Tuning a nanobody against a bacterial anticodon-binding domain

The target, a bacterial anticodon-binding domain-containing protein: MVEKYHDDKGIIWPESVAPYQVHLIGLDLKDKSIKSKVFKVYKELLDKNVDVLFDDREEVTAGEKFADADLIGIPIRLVVSKRTDNQVEFKKRTDKKTELLALDDIIGRL

The starting nanobody: DVQLQASGGGSVQAGGSLRLSCVASQNLDRFFFMGWYRQVPGSQRERVALIWDDLTDYAGSVEGRFTISRDNAKNSIYLQMNNLKPEDSAVYYCRAPRRFGYWGQGTQVTVSS

A model of the two together, with the target as the first chain:
Amino acid sequence: MVEKYHDDKGIIWPESVAPYQVHLIGLDLKDKSIKSKVFKVYKELLDKNVDVLFDDREEVTAGEKFADADLIGIPIRLVVSKRTDNQVEFKKRTDKKTELLALDDIIGRL
Amino acid sequence: DVQLQASGGGSVQAGGSLRLSCVASQNLDRFFFMGWYRQVPGSQRERVALIWDDLTDYAGSVEGRFTISRDNAKNSIYLQMNNLKPEDSAVYYCRAPRRFGYWGQGTQVTVSS
């Protein structure tokens, strides 16, 4: 199954068999306000029974986290950073488009 | 490969207290996001409490009764459970969100009325 679903950056899991629905990435995590926002996003996703893989590493660059996300291939990537303010970056693994959305809107799409 | 081991469960009368411990097998990062979760057979796992540095969060059903804490020197987290109710009976698990897949063995808490 996995061998049928990939590109040059890694695995592309179909939603029906993916080990997690969402890959949540926190950037700028040394900033307490950002850490608080990511913490809130994570707990809200868990409360809605979303299977989340959370990248909470503080000493890893954004580029490394994105490369790891592509390699792992979780269908949906969410990003919280200084640039997202009170919203969350949403990207499907197979899509080139990134959107800034409120968390409630993201949960509605899951 | 880091294993997380929850312990400290047991049987207690309603209104009693228990303290759960979660210890990493070795080499756990000091700056880690950890949580306590619980599961009643036949139900999905539920978040009980989360800790990340000095940020904490509790499920509404346990707020004011449970306290999560950590010992940075031991790379351990604890869950102090006071005023226990029969509804708190479950298997309790600790987990770091970055780890893939496996919940490991939990610790059983049984509260009798």
């Amino acid at each position: 199954m996995v061998e049928k679903y990939h590109d040059d950056k890694g695995i592309i899991w179909p939603e029906s068999v993916a080990p997690y629905q969402v890959h949540l990435i926190g950037l700028d995590l040394k900033d307490k306000s950002i850490k608080s926002k990511v913490f809130k996003v994570y707990k809200e996703l868990l409360d809605k029974n979303v299977d989340v893989l959370f990248d909470d590493r503080e000493e890893v660059t954004a580029g490394e986290k994105f490369a790891d996300a592509d390699l792992i291939g979780i269908p949906i990537r969410l990003v919280v950073s200084k640039r997202t303010d009170n919203q969350v970056e949403f990207k499907k693994r197979t899509d080139k488009k990134t959107e800034l959305l409120a968390l409630d809107d993201i949960i509605g799409r899951l | 490969d880091v294993q997380l081991q929850a312990s400290g469960g047991g049987s207690v009368q309603a209104g009693g207290s228990l303290r759960l411990s979660c210890v990493a097998s070795q080499n756990l990062d000091r700056f880690f996001f950890m949580g306590w979760y619980r599961q009643v057979p036949g139900s999905q796992r539920e978040r009980v409490a989360l800790i990340w540095d000095d940020l904490t969060d509790y499920a509404g059903s346990v707020e004011g009764r449970f306290t999560i804490s950590r010992d940075n020197a031991k790379n351990s987290i604890y869950l102090q459970m006071n005023n226990l109710k029969p509804e708190d009976s479950a298997v309790y698990y600790c987990r770091a969100p970055r780890r893939f897949g496996y919940w490991g063995q939990g610790t059983q808490v049984t509260v009798s009325s």

The site on the target spans a helical face from Lys35 to Asp47, a strand containing Phe54, and loop residues including Leu29, Asp56, Arg57 and Glu58. The nanobody meets it with its three binding loops, CDR1 to CDR3, and some framework. Numbering is sequential along each chain, with no antibody scheme. All structures and binding effects here are computed, and none has been measured. Each trial mutates the working design, the best nanobody so far.

1. What happens when CDR1 changes phenylalanine 32 to serine, phenylalanine 33 to isoleucine and methionine 34 to leucine? Phe33 lies against the target's Phe39, Tyr42, Phe54 and Asp56, Phe32 only grazes Asp56, and Met34 has no lasting contact. Prediction: binding improves, and all three join the working design. Ile33 keeps the same neighbors and a backbone hydrogen bond to Asp56, though the framework loses its bonds to the target's Tyr42 and Asn49. A less bulky loop may fit better, but no single mutation can take the credit.

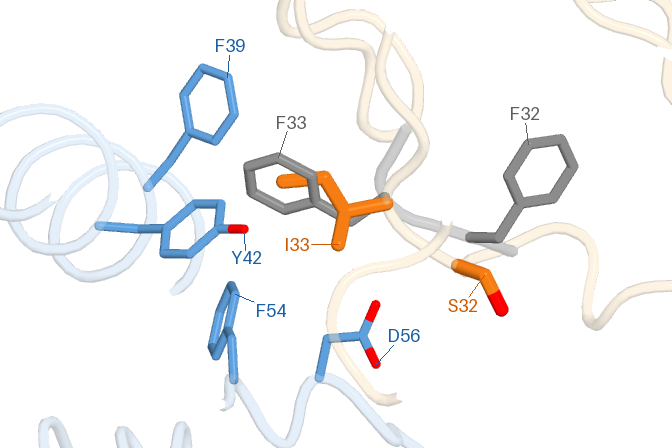
Phenylalanine 33 to isoleucine and phenylalanine 32 to serine near Phe39, Tyr42, Phe54 and Asp56, with old side chains gray, new ones orange and target residues blue. Here and below, any dashes link polar atoms that lie close in one sampled model; some don't hold up in repeat predictions, and the text doesn't count them.

2. Arg98 in CDR3 rests against the target's Asp55 and the similarly charged Arg57. What does arginine 98 to asparagine do? Prediction: the effect is positive, and the mutation is kept. Asn98 touches the target's Phe54 and hydrogen-bonds to its backbone and to Tyr42. A short, neutral amide probably satisfies these polar groups while removing the repulsion from Arg57.

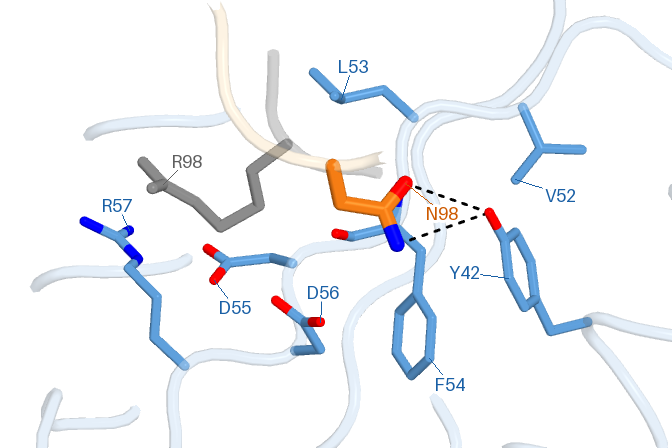
Arginine 98 to asparagine, with the target's Tyr42, Phe54, Asp55 and Arg57.

3. How does the design respond to isoleucine 33 to phenylalanine, aspartate 57 to glutamate and arginine 99 to serine? Ile33 contacts the target's aromatic patch of Phe39, Tyr42 and Phe54. Asp57 in CDR2 touches Phe39 and pairs with Lys43, while Arg99 in CDR3 pairs with the target's Asp56. Prediction: a large loss. No reliable bound arrangement emerges, so contacts cannot explain the result or divide the blame.

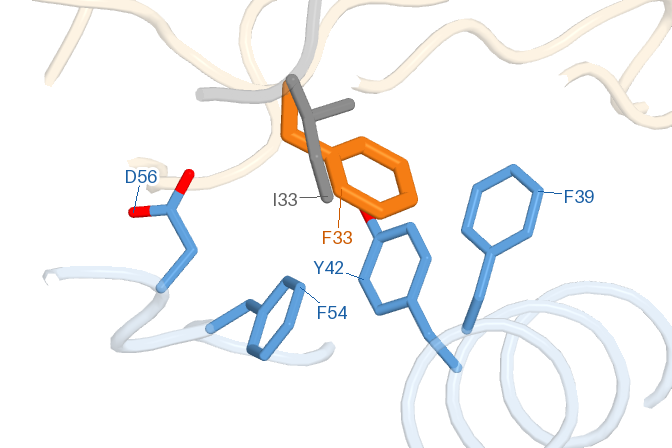
Isoleucine 33 to phenylalanine, with the target's Phe39, Tyr42, Phe54 and Asp56.

4. The nanobody's Asn98 bonds to the target's Tyr42 and the Phe54 backbone. What follows from asparagine 98 to aspartate, a similar shape with a negative charge? Prediction: the design binds much worse. Asp98 loses those bonds and merely brushes the target's Tyr20, and Ile33 loses its backbone bond to Asp56. Aspartate cannot donate a hydrogen bond as an amide does, and the target's nearby Asp55 and Asp56 may repel it.

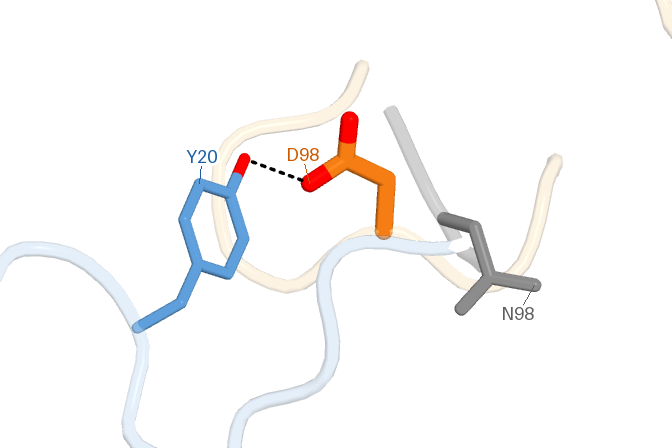
Asparagine 98 to aspartate near the target's Tyr20, with the old nanobody overlaid on the new pose.

5. Arg99 forms a salt bridge with the target's Asp56. What is the effect of arginine 99 to leucine? Prediction: it impairs binding. Leu99 finds no stable partner, and neighboring Asn98 loses its bond to the target's Tyr42. The charge pair may both attract the target and hold CDR3 in place.

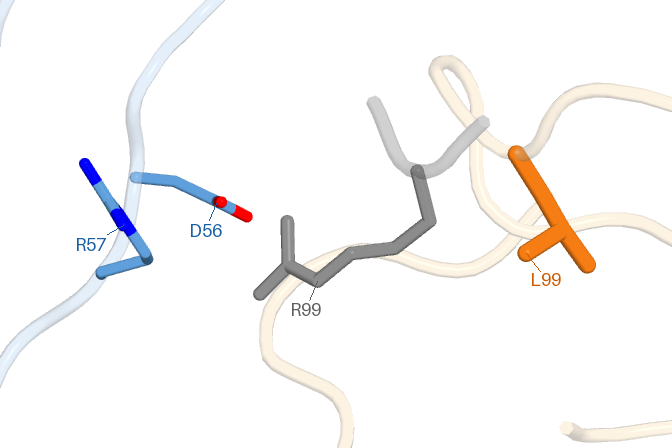
Arginine 99 to leucine, with the target's Asp56 and Arg57.

6. Ile33 touches the target's Phe39, Tyr42, Phe54 and Asp56. How does isoleucine 33 to valine, one carbon smaller, compare? Prediction: a gain, so Val33 enters the working design. It gives up Tyr42 but keeps the other contacts, including the backbone bond to Asp56, and Trp52 in CDR2 now lies against the target's Glu58. The smaller branched side chain may let the loops settle more comfortably.

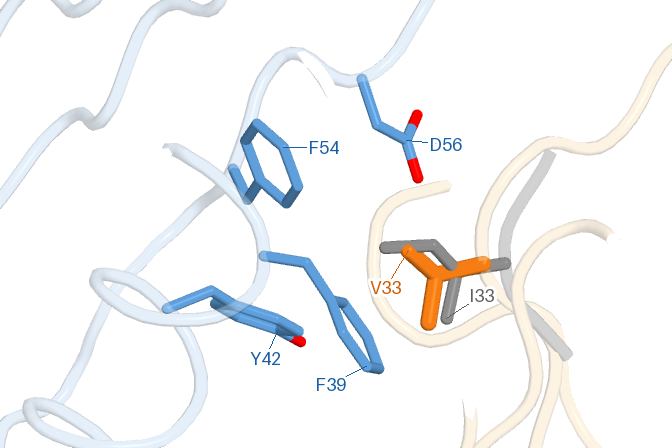
Isoleucine 33 to valine, with the target's Phe39, Tyr42, Phe54 and Asp56.

7. What about valine 33 to phenylalanine, threonine 56 to isoleucine and asparagine 98 to alanine together? Val33 meets the target's Phe39, Phe54 and Asp56, and Thr56 in CDR2 skims Phe39. In the working design, Asn98 bonds to the target's Tyr42, Asp56 and Phe54 backbone. Prediction: the effect is strongly negative. The nanobody shifts, Phe33 reaches Tyr42 but lacks the backbone bond to Asp56, and Ala98 makes only faint contact. Lost hydrogen bonds are a plausible cause, although any of the mutations could contribute.

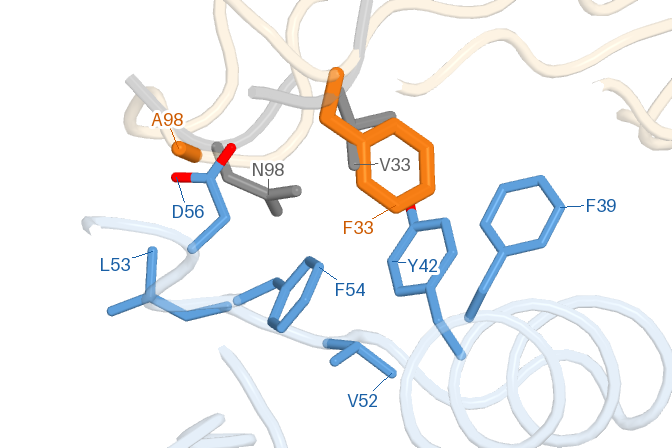
Valine 33 to phenylalanine and asparagine 98 to alanine, with the target's Phe39, Tyr42, Phe54 and Asp56.

8. Arg99 pairs with the target's Asp56. How does arginine 99 to tryptophan, a large aromatic replacement, fare? Prediction: binding is severely impaired. Trp99 makes no persistent contact, and Asn98 again loses its bond to the target's Tyr42. As with leucine, a hydrophobic group seems a poor exchange for the salt bridge.

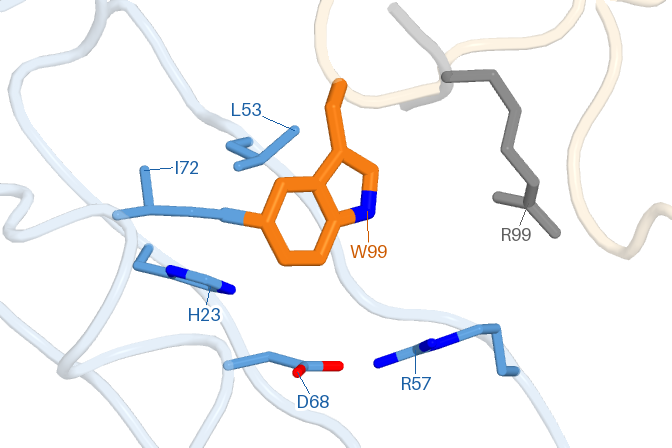
Arginine 99 to tryptophan near the target's His23, Leu53, Arg57, Asp68 and Ile72, with the old nanobody overlaid on the new pose.

9. Leu50 in CDR2 sits against the target's Phe39 and Tyr42. Does leucine 50 to isoleucine, its isomer, make a difference? Prediction: the design binds far worse. Ile50 touches the same rings, but the nanobody moves, Val33 leaves Phe39, and Ser32 loses hydrogen bonds to the target's Glu58 and Asp56 backbone. Branching closer to the backbone may disturb the fit of adjacent residues.

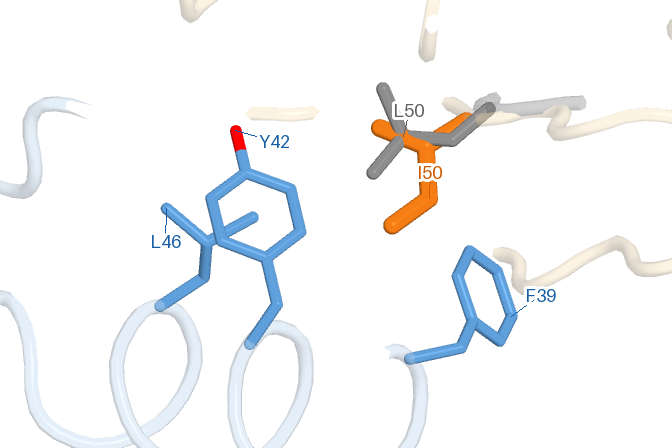
Leucine 50 to isoleucine, with the target's Phe39, Tyr42 and Leu46.

10. What comes of serine 32 to arginine, leucine 55 to phenylalanine and phenylalanine 100 to arginine? Ser32 bonds to the target's Glu58 and Asp56 backbone, Leu55 in CDR2 covers Lys35, Ser36 and Phe39, and Phe100 in CDR3 has no regular partner. Prediction: a large loss. Arg32 pairs with the target's Asp56 but nears Lys35, Arg100 pairs with Asp51, and Phe55 keeps leucine's neighbors. The pose changes and Val33 parts from Phe39 and Asp56, so the new salt bridges apparently cannot repay the disrupted center.

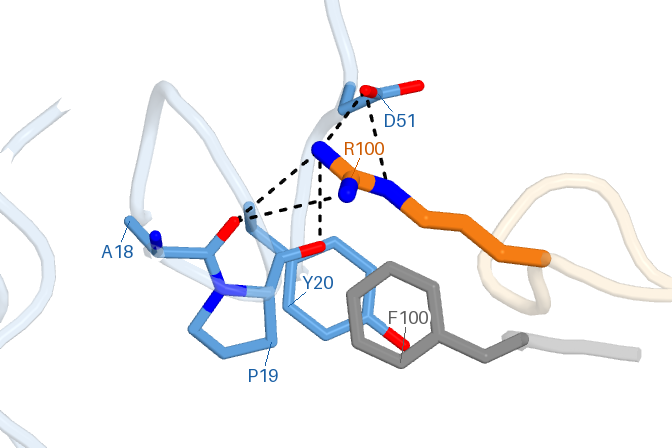
Phenylalanine 100 to arginine near the target's Ala18, Pro19, Tyr20 and Asp51, with the old nanobody overlaid on the new pose.

11. Phe100 makes no consistent contact with the target. What does phenylalanine 100 to tyrosine, adding just a hydroxyl, do? Prediction: the effect is strongly negative. Tyr100 lightly brushes the target's Pro19 and Asp51, the nanobody shifts, and Val33 loses its backbone bond to Asp56. The local contacts do not explain so large an effect; Phe100 may help shape CDR3.

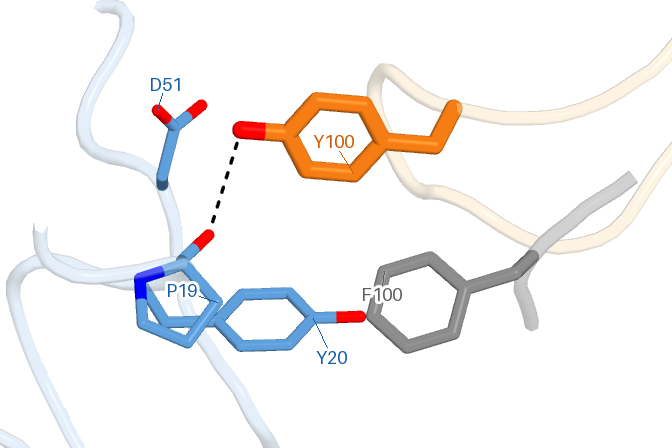
Phenylalanine 100 to tyrosine near the target's Pro19, Tyr20 and Asp51, with the old nanobody overlaid on the new pose.

12. The nanobody's Thr56 only skims the target's Phe39. What does threonine 56 to isoleucine do on its own? Prediction: it greatly impairs binding. Ile56 touches Phe39 no more firmly, yet the pose moves and Val33 trades Phe39 for Tyr42. Its own contacts offer no explanation, but this mutation alone could account for the loss in trial 7.

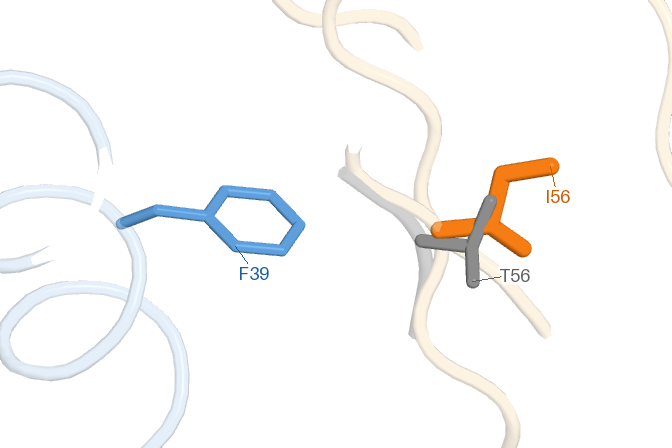
Threonine 56 to isoleucine beside the target's Phe39.

13. How do serine 32 to proline, leucine 55 to methionine and arginine 99 to serine act together? Ser32 bonds to the target's Asp56 backbone and Glu58, Leu55 contacts Lys35, Ser36 and Phe39, and Arg99 pairs with Asp56. Prediction: the design binds worse. In a shifted pose, Pro32 touches Asp56 without hydrogen bonding, Met55 keeps leucine's neighbors, and the Ser99 backbone bonds to the target's Tyr20. Losing the salt bridge probably contributes, as in trials 5 and 8, though it is not isolated here.

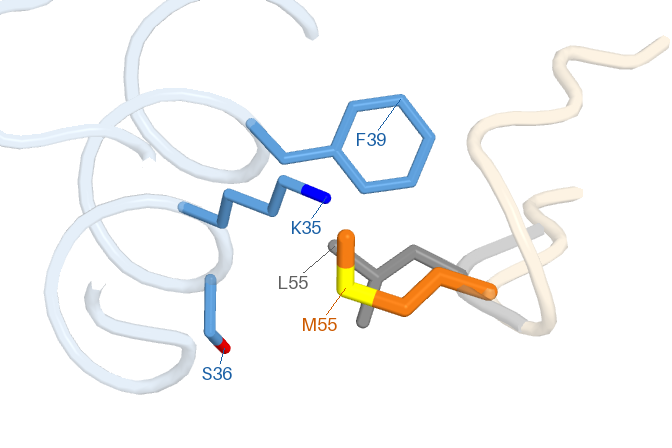
Leucine 55 to methionine, with the target's Lys35, Ser36 and Phe39.

14. Asn98 links the target's Tyr42, Asp56 and Phe54 backbone. What happens when asparagine 98 to arginine restores the starting residue? Prediction: a large loss. Arg98 gains a salt bridge to the target's Asp55 but sits near the positive Arg57, the amide's bonds disappear, and the pose shifts. Consistent with trial 2, this spot seems to suit a short, neutral side chain.

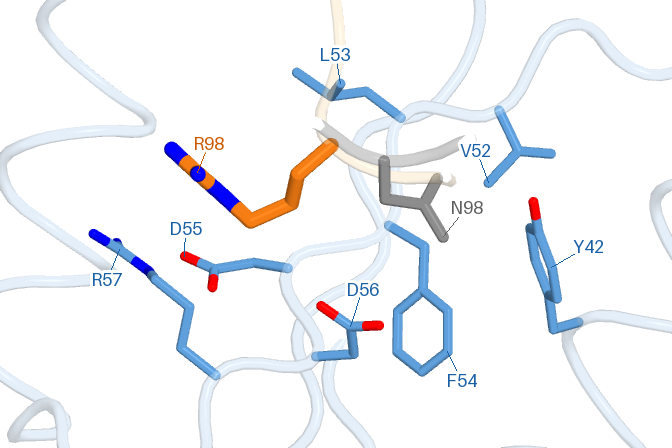
Asparagine 98 to arginine, with the target's Tyr42, Phe54, Asp55 and Arg57.

15. Ser32 touches the target's Asp56 and bonds to its backbone and to Glu58. What does serine 32 to alanine change? Prediction: binding is about the same, and the working design keeps serine. Ala32 still touches Asp56 but makes neither bond. Those bonds may add little because water can satisfy the same groups.

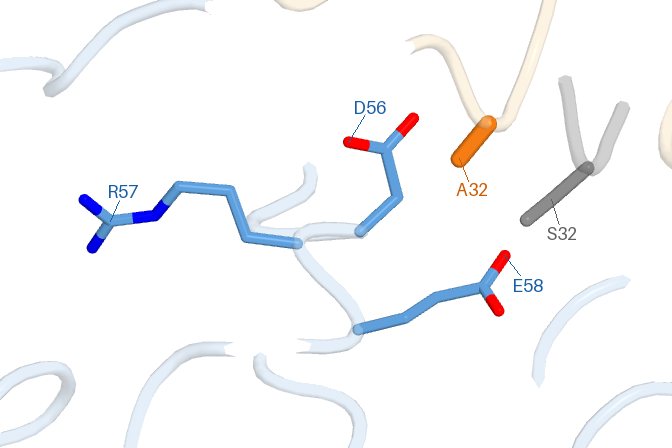
Serine 32 to alanine, with the target's Asp56, Arg57 and Glu58.

16. Leu50 meets the rings of the target's Phe39 and Tyr42. How does leucine 50 to proline fare? Prediction: binding is sharply impaired. Pro50 retains only Phe39, the nanobody shifts, and Val33 again leaves that ring. Proline has less reach and may distort the backbone; together with isoleucine, it suggests that leucine's particular shape matters.

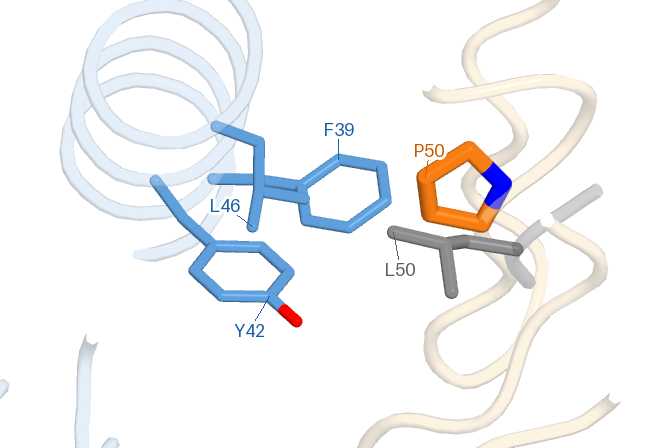
Leucine 50 to proline, with the target's Phe39, Tyr42 and Leu46.

17. Asn98 bonds to the target's Tyr42, Asp56 and Phe54 backbone. What about asparagine 98 to histidine, which can also donate and accept hydrogen bonds? Prediction: the design binds much worse. His98 only grazes the target's Leu53, Phe54 and Asp55, and as the pose moves, Ser32 and Trp52 lose their bonds to Glu58. The ring probably cannot place its polar atoms where the amide does.

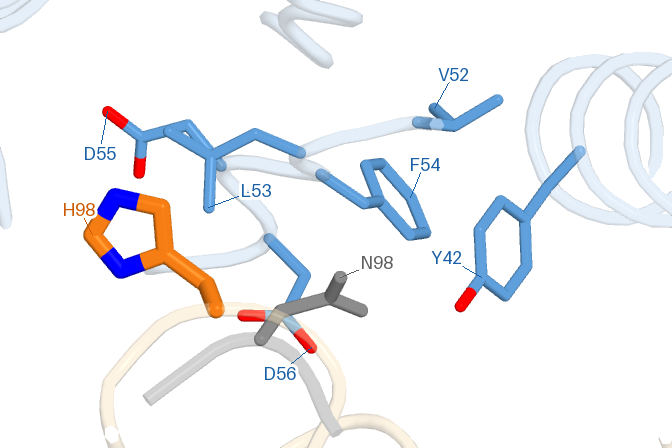
Asparagine 98 to histidine, with the target's Tyr42, Leu53, Phe54, Asp55 and Asp56.

The best design overall comes from trial 6 and carries Ser32, Val33, Leu34 and Asn98. It is predicted to bind far better than the start, with a confidently modelled interface.

Its sequence: DVQLQASGGGSVQAGGSLRLSCVASQNLDRFSVLGWYRQVPGSQRERVALIWDDLTDYAGSVEGRFTISRDNAKNSIYLQMNNLKPEDSAVYYCRAPNRFGYWGQGTQVTVSS

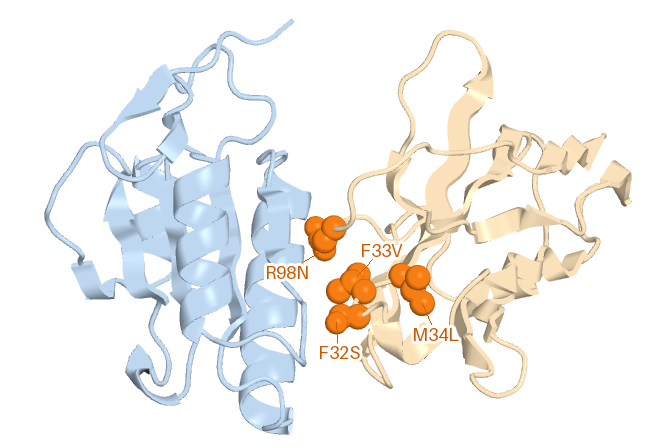
The whole final complex, with the target pale blue, the nanobody pale orange and side chains that differ from the start as orange spheres.

The predictions favor a closely fitted hydrophobic center on the target's Phe39, Tyr42 and Phe54: a small branched valine at nanobody position 33 and leucine at 50, flanked by Trp52 and Leu55. They favor a neutral amide at 98, bonding to the target's Tyr42, Asp56 and Phe54 backbone, and a positive arginine at 99 facing Asp56. A small residue, serine or alanine, suffices at 32. At the rim, the nanobody's Asp53 pairs with the target's Lys35 and its Arg47 with the target's Asp47, although these, like Trp52, go untested.

The predictions disfavor charge or a histidine ring at 98, hydrophobic replacements at 99, and isoleucine or proline at 50. They also favor keeping the nanobody's Thr56 and Phe100 despite their slight contact with the target, and give no support to adding salt bridges at the expense of the central fit.